# Designing a minibinder for a basic surface of Cas2

The site studied on the bacterial CRISPR-associated endoribonuclease Cas2 posed a mixed chemical problem. Helices rich in lysine and arginine lay beside exposed methionine and aromatic side chains, so a binder had to cover nonpolar surface while accommodating positive charges that are costly to remove from water.

Target sequence: MWLFVFFDLPTKTKRERKKYTQFRRFLLQDGFIMMQFSVYTRICKGDDSVVTHKKRVKEHIPAKGHIRMVSITDLQYSKMETLIGIKSEEEKLEKKQLLLF

Starting minibinder, 69 residues: PSLAEVVMMPPDKVTSAQRIEALWQELDRMDEEGRADFYRLVEQAKKRFPDDEELQRALVVIKDAAEDQ

In silico complex, binder last:
Amino acid sequence: MWLFVFFDLPTKTKRERKKYTQFRRFLLQDGFIMMQFSVYTRICKGDDSVVTHKKRVKEHIPAKGHIRMVSITDLQYSKMETLIGIKSEEEKLEKKQLLLF
Amino acid sequence: PSLAEVVMMPPDKVTSAQRIEALWQELDRMDEEGRADFYRLVEQAKKRFPDDEELQRALVVIKDAAEDQ
């Protein structure tokens, strides 16, 4: 399973920018990678991993903005098409780790 | 291309989102020795694309994040 988090957070004030950065850092520390701007994903191995990481995300959401979350299967993730642009180095590393299992 | 090259590419080659992604990746990867070069890259992007409102908003967030490390 892959857990996706999509966010659009306000950044007009310094406090809002700090909340933005704190949430982004939480995602990275929790094992998410940036797939593209404001789109973060992590691999979740086993059913408990999805539930655990969904709970952690819900516990760290800031009070304002739009945040959406969805999990997809490994098959659905493997079918994702990159129509324009290039994959990040973090995406390439996660694919290599998946192939090793 | 390097992350710095992506940030400075013309608008017909890369989007604002791609520049912002490259800057976040550089922030996440940089060591203490790279901090001065990172701040220079942010200032160069700010000057080169003054009318890109999405990028300008993101540069303020990215600069604040770098200062808070």

All structures and binding outcomes described here were computed rather than measured. A script chose the replacements, and each design was built on and compared with the baseline, meaning the best design up to that point. The starting binder met the target through its helices 2 and 4.

## Acidic side chains facing target F37 and R17

The replacement E21D shortened a glutamate in binder helix 2 that lay against target M34, Q36 and F37 and hydrogen-bonded to the F37 backbone. The variant's predicted affinity sank far below the baseline. D21 touched only M34, while binder Q25 moved from target M34 to S88. Because the charge was unchanged, the loss probably reflected the shorter reach of aspartate.

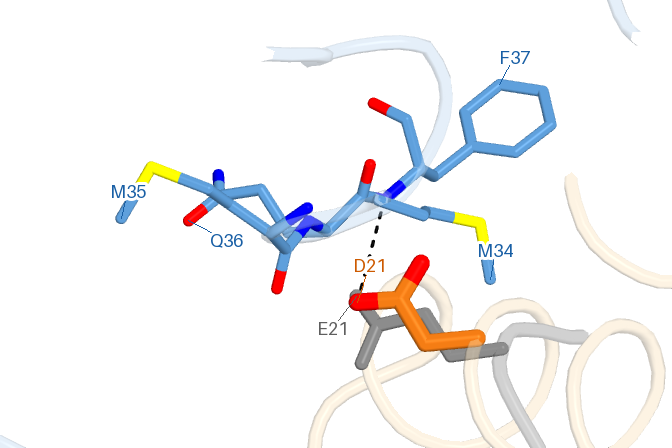
Binder E21D beside target M34, Q36 and F37, with the old side chain in gray, the new one in orange and target residues in blue. Each close-up shows one of several predicted models, with close polar atoms joined by dashes; the text goes by what most predictions agree on, which may be fewer bonds.

A22L+D64S changed a helix 2 alanine without lasting target contact and a helix 4 aspartate that formed a salt bridge with target R17. This variant was predicted to bind much less strongly. L22 stayed clear of the target, and S64 touched R17 and hydrogen-bonded to it. The binder shifted, gaining some contacts but drawing its E21 away from target Q36 and F37. Loss of the charge pair was a plausible cause, although the replacements were not separated.

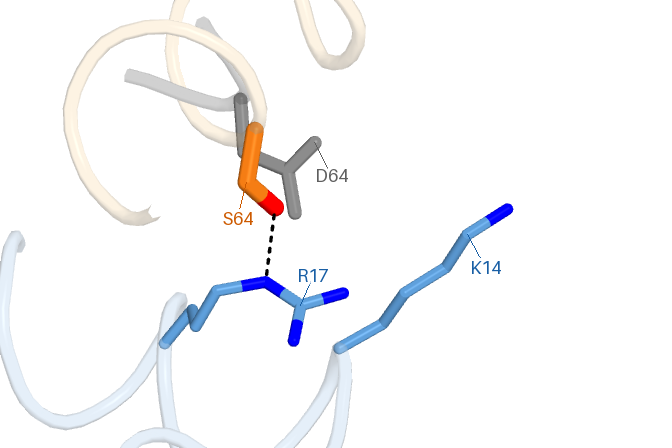
Binder D64S beside target K14 and R17.

D64E lengthened the same salt-bridging aspartate by one methylene group. All told, the variant bound the target more strongly in the model, and it became the baseline. E64 kept the salt bridge and also rested against target R17, which suggested that the longer side chain added close packing without giving up the charge pair.

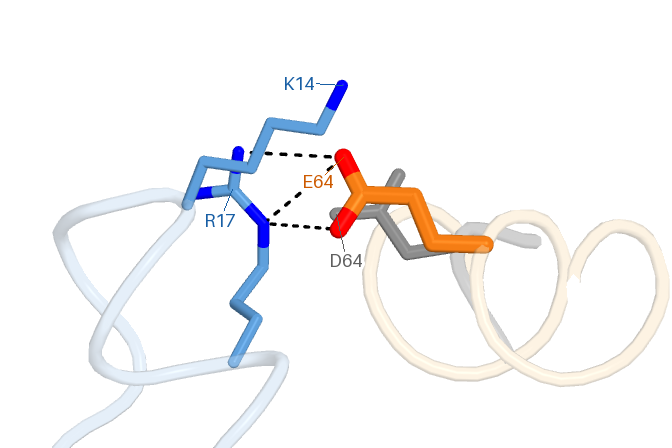
Binder D64E with target K14 and R17.

## The end of binder helix 4 and the target strand

D68N removed the charge from an aspartate near the end of binder helix 4 that only grazed target R25. The binder bearing D68N was predicted to hold the target less well than the baseline. N68 made no persistent contact. Even a loosely placed carboxylate can be attracted to a basic surface, and the neutral amide may have forfeited that attraction.

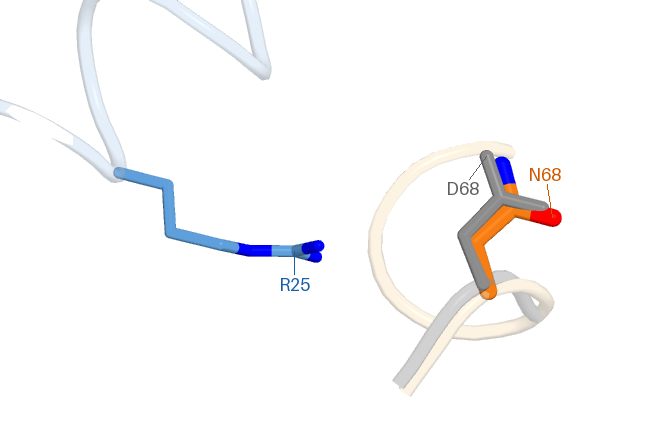
Binder D68N near target R25.

E21D was then made on the baseline carrying E64, where binder E21 still touched target M34, Q36 and F37. Computed affinity fell far below the baseline. This time D21 kept its contact with F37 and the backbone hydrogen bond but lost M34 and Q36. The two E21D designs implied that aspartate could reach either side of this patch, whereas glutamate spanned it.

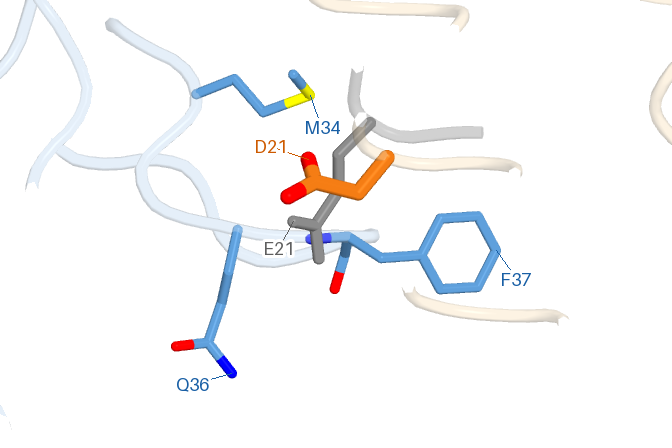
Binder E21D with target M34, Q36 and F37.

## Binder helix 4 along the basic face

V61R+D68Y replaced a binder valine nestled against target T11, R17 and Y20, together with the aspartate near target R25. The variant was expected to bind far less strongly. It could not be placed reliably on the target, so its contacts were unknown. A long, positive arginine beside target R17 could have caused crowding and repulsion, but the tyrosine may also have contributed.

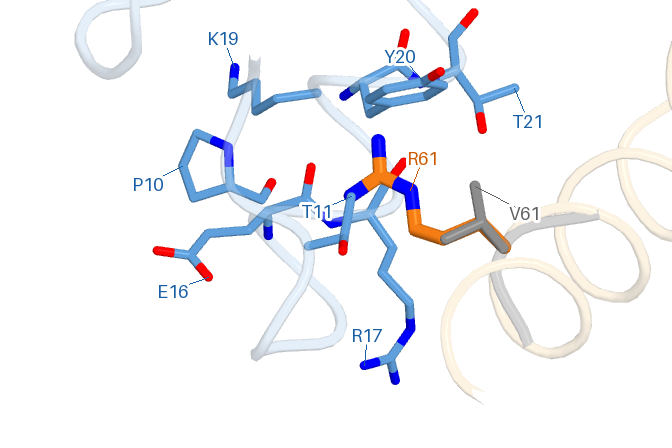
Binder V61R, overlaid on the earlier design's pose, among target residues including T11, R17 and Y20.

E5D+E64D shortened two binder glutamates, one in helix 1 with no stable target contact and one paired with target R17. Overall, the variant bound more weakly in the prediction. D5 remained out of contact, and D64 kept the salt bridge without the additional packing. This mirrored the earlier D64E design and pointed to position 64 as the likelier cause.

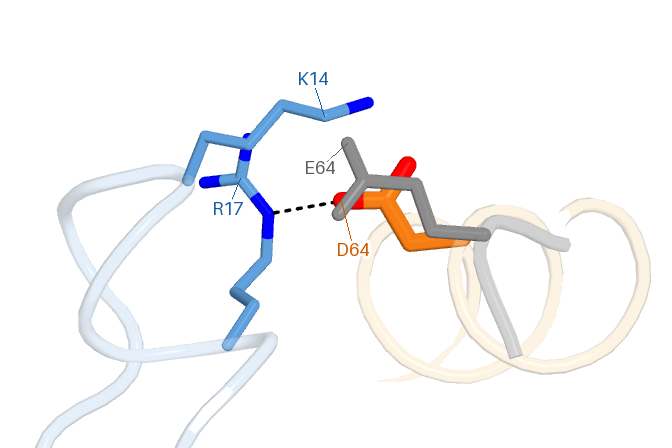
Binder E64D beside target K14 and R17.

E64S put a small, neutral side chain in place of the glutamate that lay along target R17 and paired with its charge. The resulting binder was modelled to adhere far worse than the baseline. S64 still touched R17, but the salt bridge was gone and the binder moved. Its E21 lost target F37 and its A65 lost target T21, while its E54 came against F37. The charge pair therefore appeared to help position the whole interface.

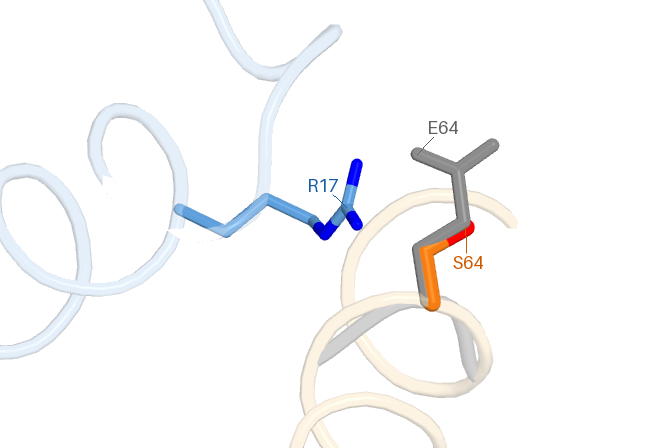
Binder E64S beside target R17, with the old binder overlaid on the new pose.

## The aromatic patch and the rim of the site

I20E+A65L altered a helix 2 isoleucine resting on target F37 and a helix 4 alanine that touched target T21 and hydrogen-bonded through its backbone to target R25. Predicted affinity dropped far below the baseline, and no dependable arrangement of the complex emerged. A carboxylate would be a poor partner for a phenyl ring, and leucine may have been too bulky beside T21. Either could have been responsible.

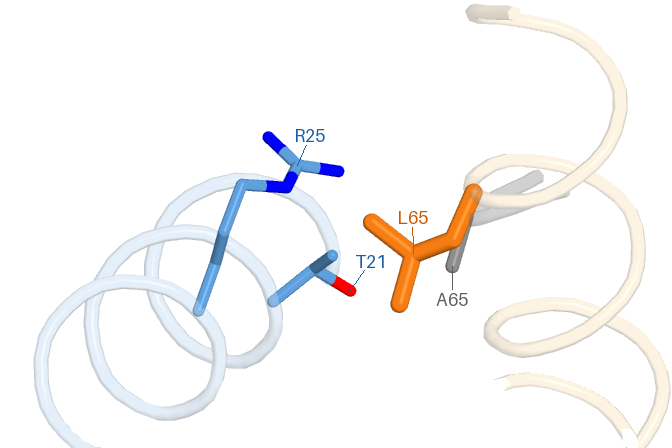
Binder A65L, overlaid on the earlier design's pose, with target T21 and R25.

I20F exchanged the same isoleucine beside target F37 for a larger, aromatic residue. The variant was computed to bind much less strongly. F20 still touched F37, but the binder sat differently on the target. Nonpolar character alone was apparently insufficient, and the rigid ring may have fitted poorly in the space occupied by the branched side chain.

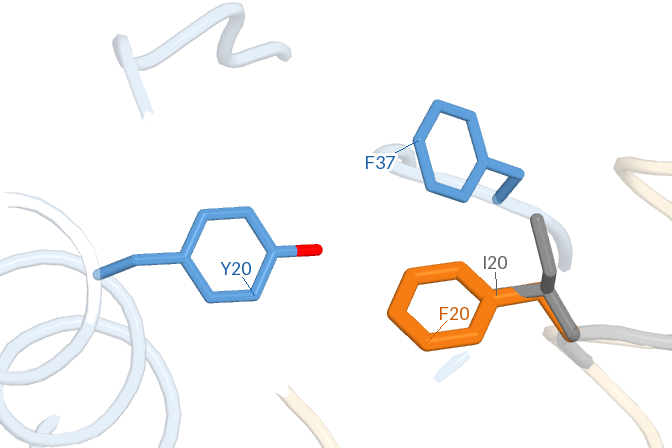
Binder I20F with target Y20 and F37.

W24Y replaced the helix 2 tryptophan that lay against target Y20, R24 and M34. Taken as a whole, the variant bound more strongly in the model and was carried forward as the baseline. Binder Y24 kept target R24 and M34 and exchanged Y20 for F37, while binder Q69 gained contact with target R25. The smaller ring may have let the binder settle more comfortably, although the contacts did not establish this.

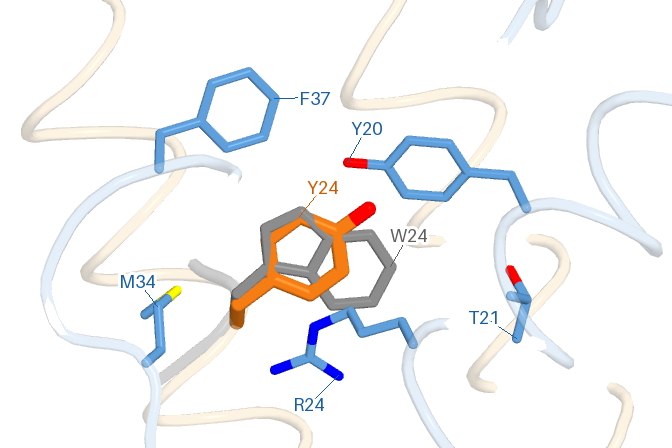
Binder W24Y among target Y20, R24, M34 and F37.

A17K+D68W changed two binder residues at the margins, an alanine that just brushed target F37 and the aspartate in glancing contact with target R25. The binder bearing both was predicted to hold the target better than the baseline, and it became the new baseline. Binder K17 lay against F37, which binder Y24 no longer touched, and W68 covered target R17, K18 and T21. An indole can pack along the carbon stems of basic side chains, and a lysine stem can likewise lie on a phenyl ring. Both contacts may have helped, but neither replacement was tested alone.

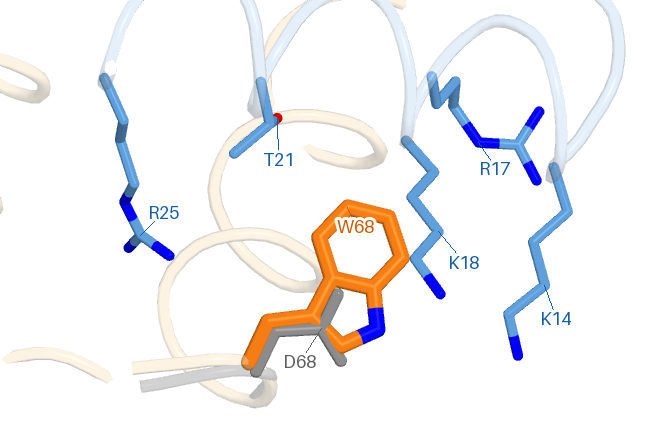
Binder D68W with target R17, K18, T21 and R25.

I20R+Q69F replaced the isoleucine on target F37 and the binder's terminal glutamine, which touched target R25 and hydrogen-bonded to it. The variant's modelled affinity sank far below the baseline, and its position on the target was uncertain. Arginine brought positive charge to a nonpolar contact on an already basic site, while the phenylalanine side chain lacked glutamine's hydrogen-bonding groups. Either change might have caused the loss.

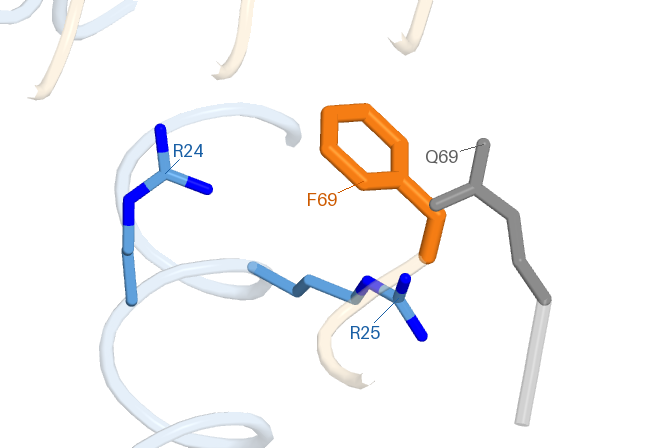
Binder Q69F, overlaid on the earlier design's pose, near target R24 and R25.

## Binder residues opposite target R17 and R24

E64A cut back the binder glutamate that by now touched target K14 as well as its salt-bridge partner R17. The variant was predicted to bind far less strongly. No trustworthy model of the complex was obtained. As with serine, the result was consistent with a need for negative charge and reach at this position.

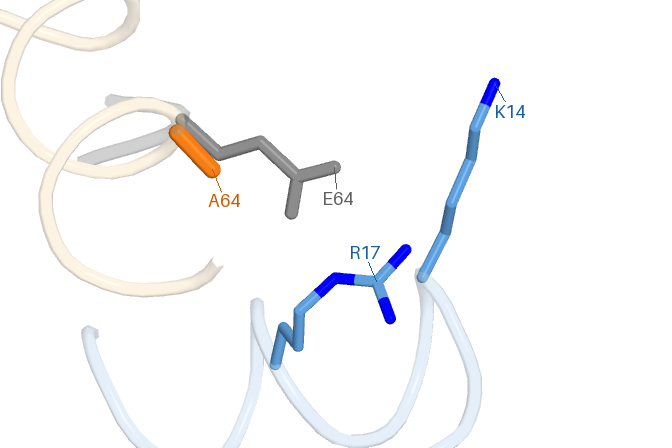
Binder E64A with target K14 and R17.

D28M substituted methionine for the helix 2 aspartate that formed a salt bridge with target R24. All told, computed binding was far weaker, and the variant's contacts could not be assigned with confidence. A longer, uncharged side chain presumably left R24 without its charge partner, suggesting that helix 2 also relied on a salt bridge.

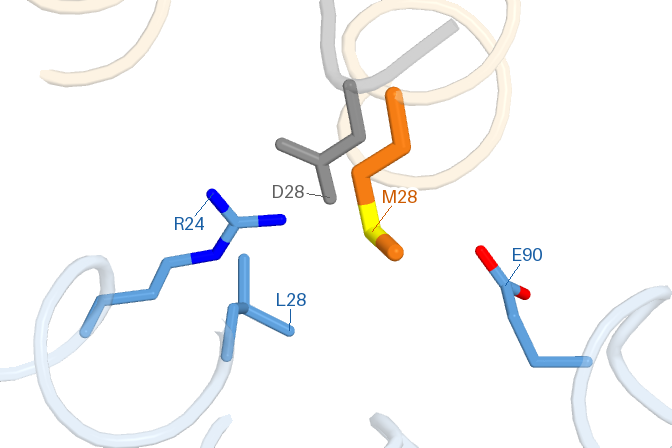
Binder D28M near target R24, L28 and E90.

E64W+A65D changed neighbors in binder helix 4, the glutamate against target K14 and R17 and the alanine beside target T21 and R25. The binder bearing this pair was expected to adhere far worse than the baseline. No convincing placement was found. Tryptophan removed the carboxylate that paired with R17, and an aspartate one position along may have been misdirected or cramped against T21. Their separate effects remained unresolved.

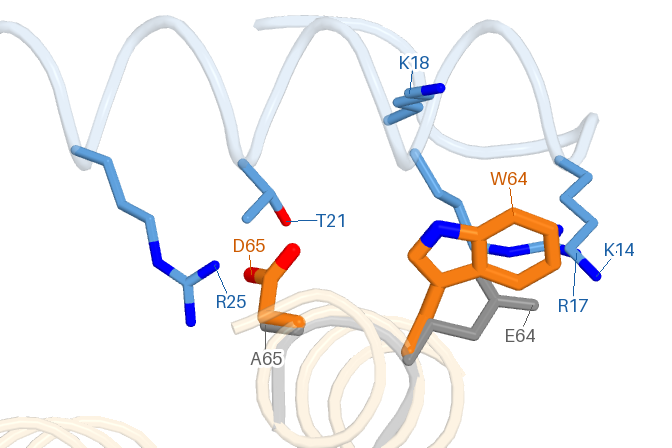
Binder E64W+A65D, overlaid on the earlier design's pose, with target K14, R17, T21 and R25.

## The complete interface

The best design overall carried A17K+W24Y+D64E+D68W. It was predicted to bind far more strongly than the starting binder, and its interface was modelled with confidence.

Final sequence: PSLAEVVMMPPDKVTSKQRIEALYQELDRMDEEGRADFYRLVEQAKKRFPDDEELQRALVVIKEAAEWQ

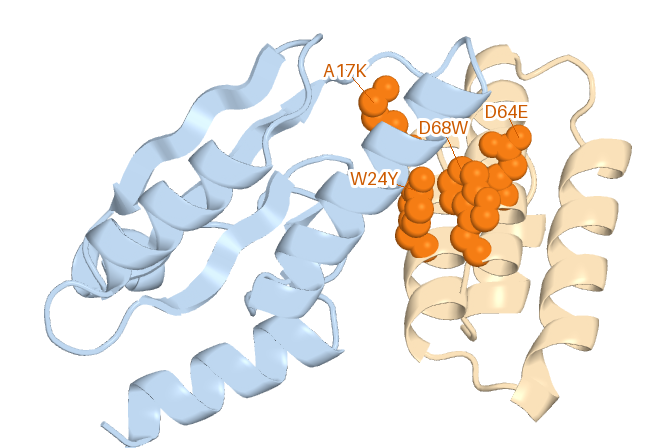
The final complex, with the target in pale blue, the binder in pale orange and side chains that differ from the start as orange spheres.

The predictions favored a binder that met this site with well-placed carboxylates. Glutamate was preferred over aspartate at binder position 64, where it paired with and packed against target R17, and at position 21, where it spanned target M34, Q36 and F37. Aspartate at binder position 28 supplied the partner for target R24.

Around these acids, the favored design kept compact nonpolar side chains, with binder I20 on target F37, binder V60 and V61 against target R17, and binder A65 on target T21. Of these, only position 20 was varied alone. Tyrosine was preferred over tryptophan at binder position 24, and lysine at 17 and tryptophan at 68 were favored as a pair that extended the packing at the rim.

The predictions argued against shortening binder E21 or E64, removing the charge at 28 or 64, and placing phenylalanine at 20 or asparagine at 68. Designs that introduced charge at binder positions 20, 61 or 65 also fared poorly, although each carried a second replacement.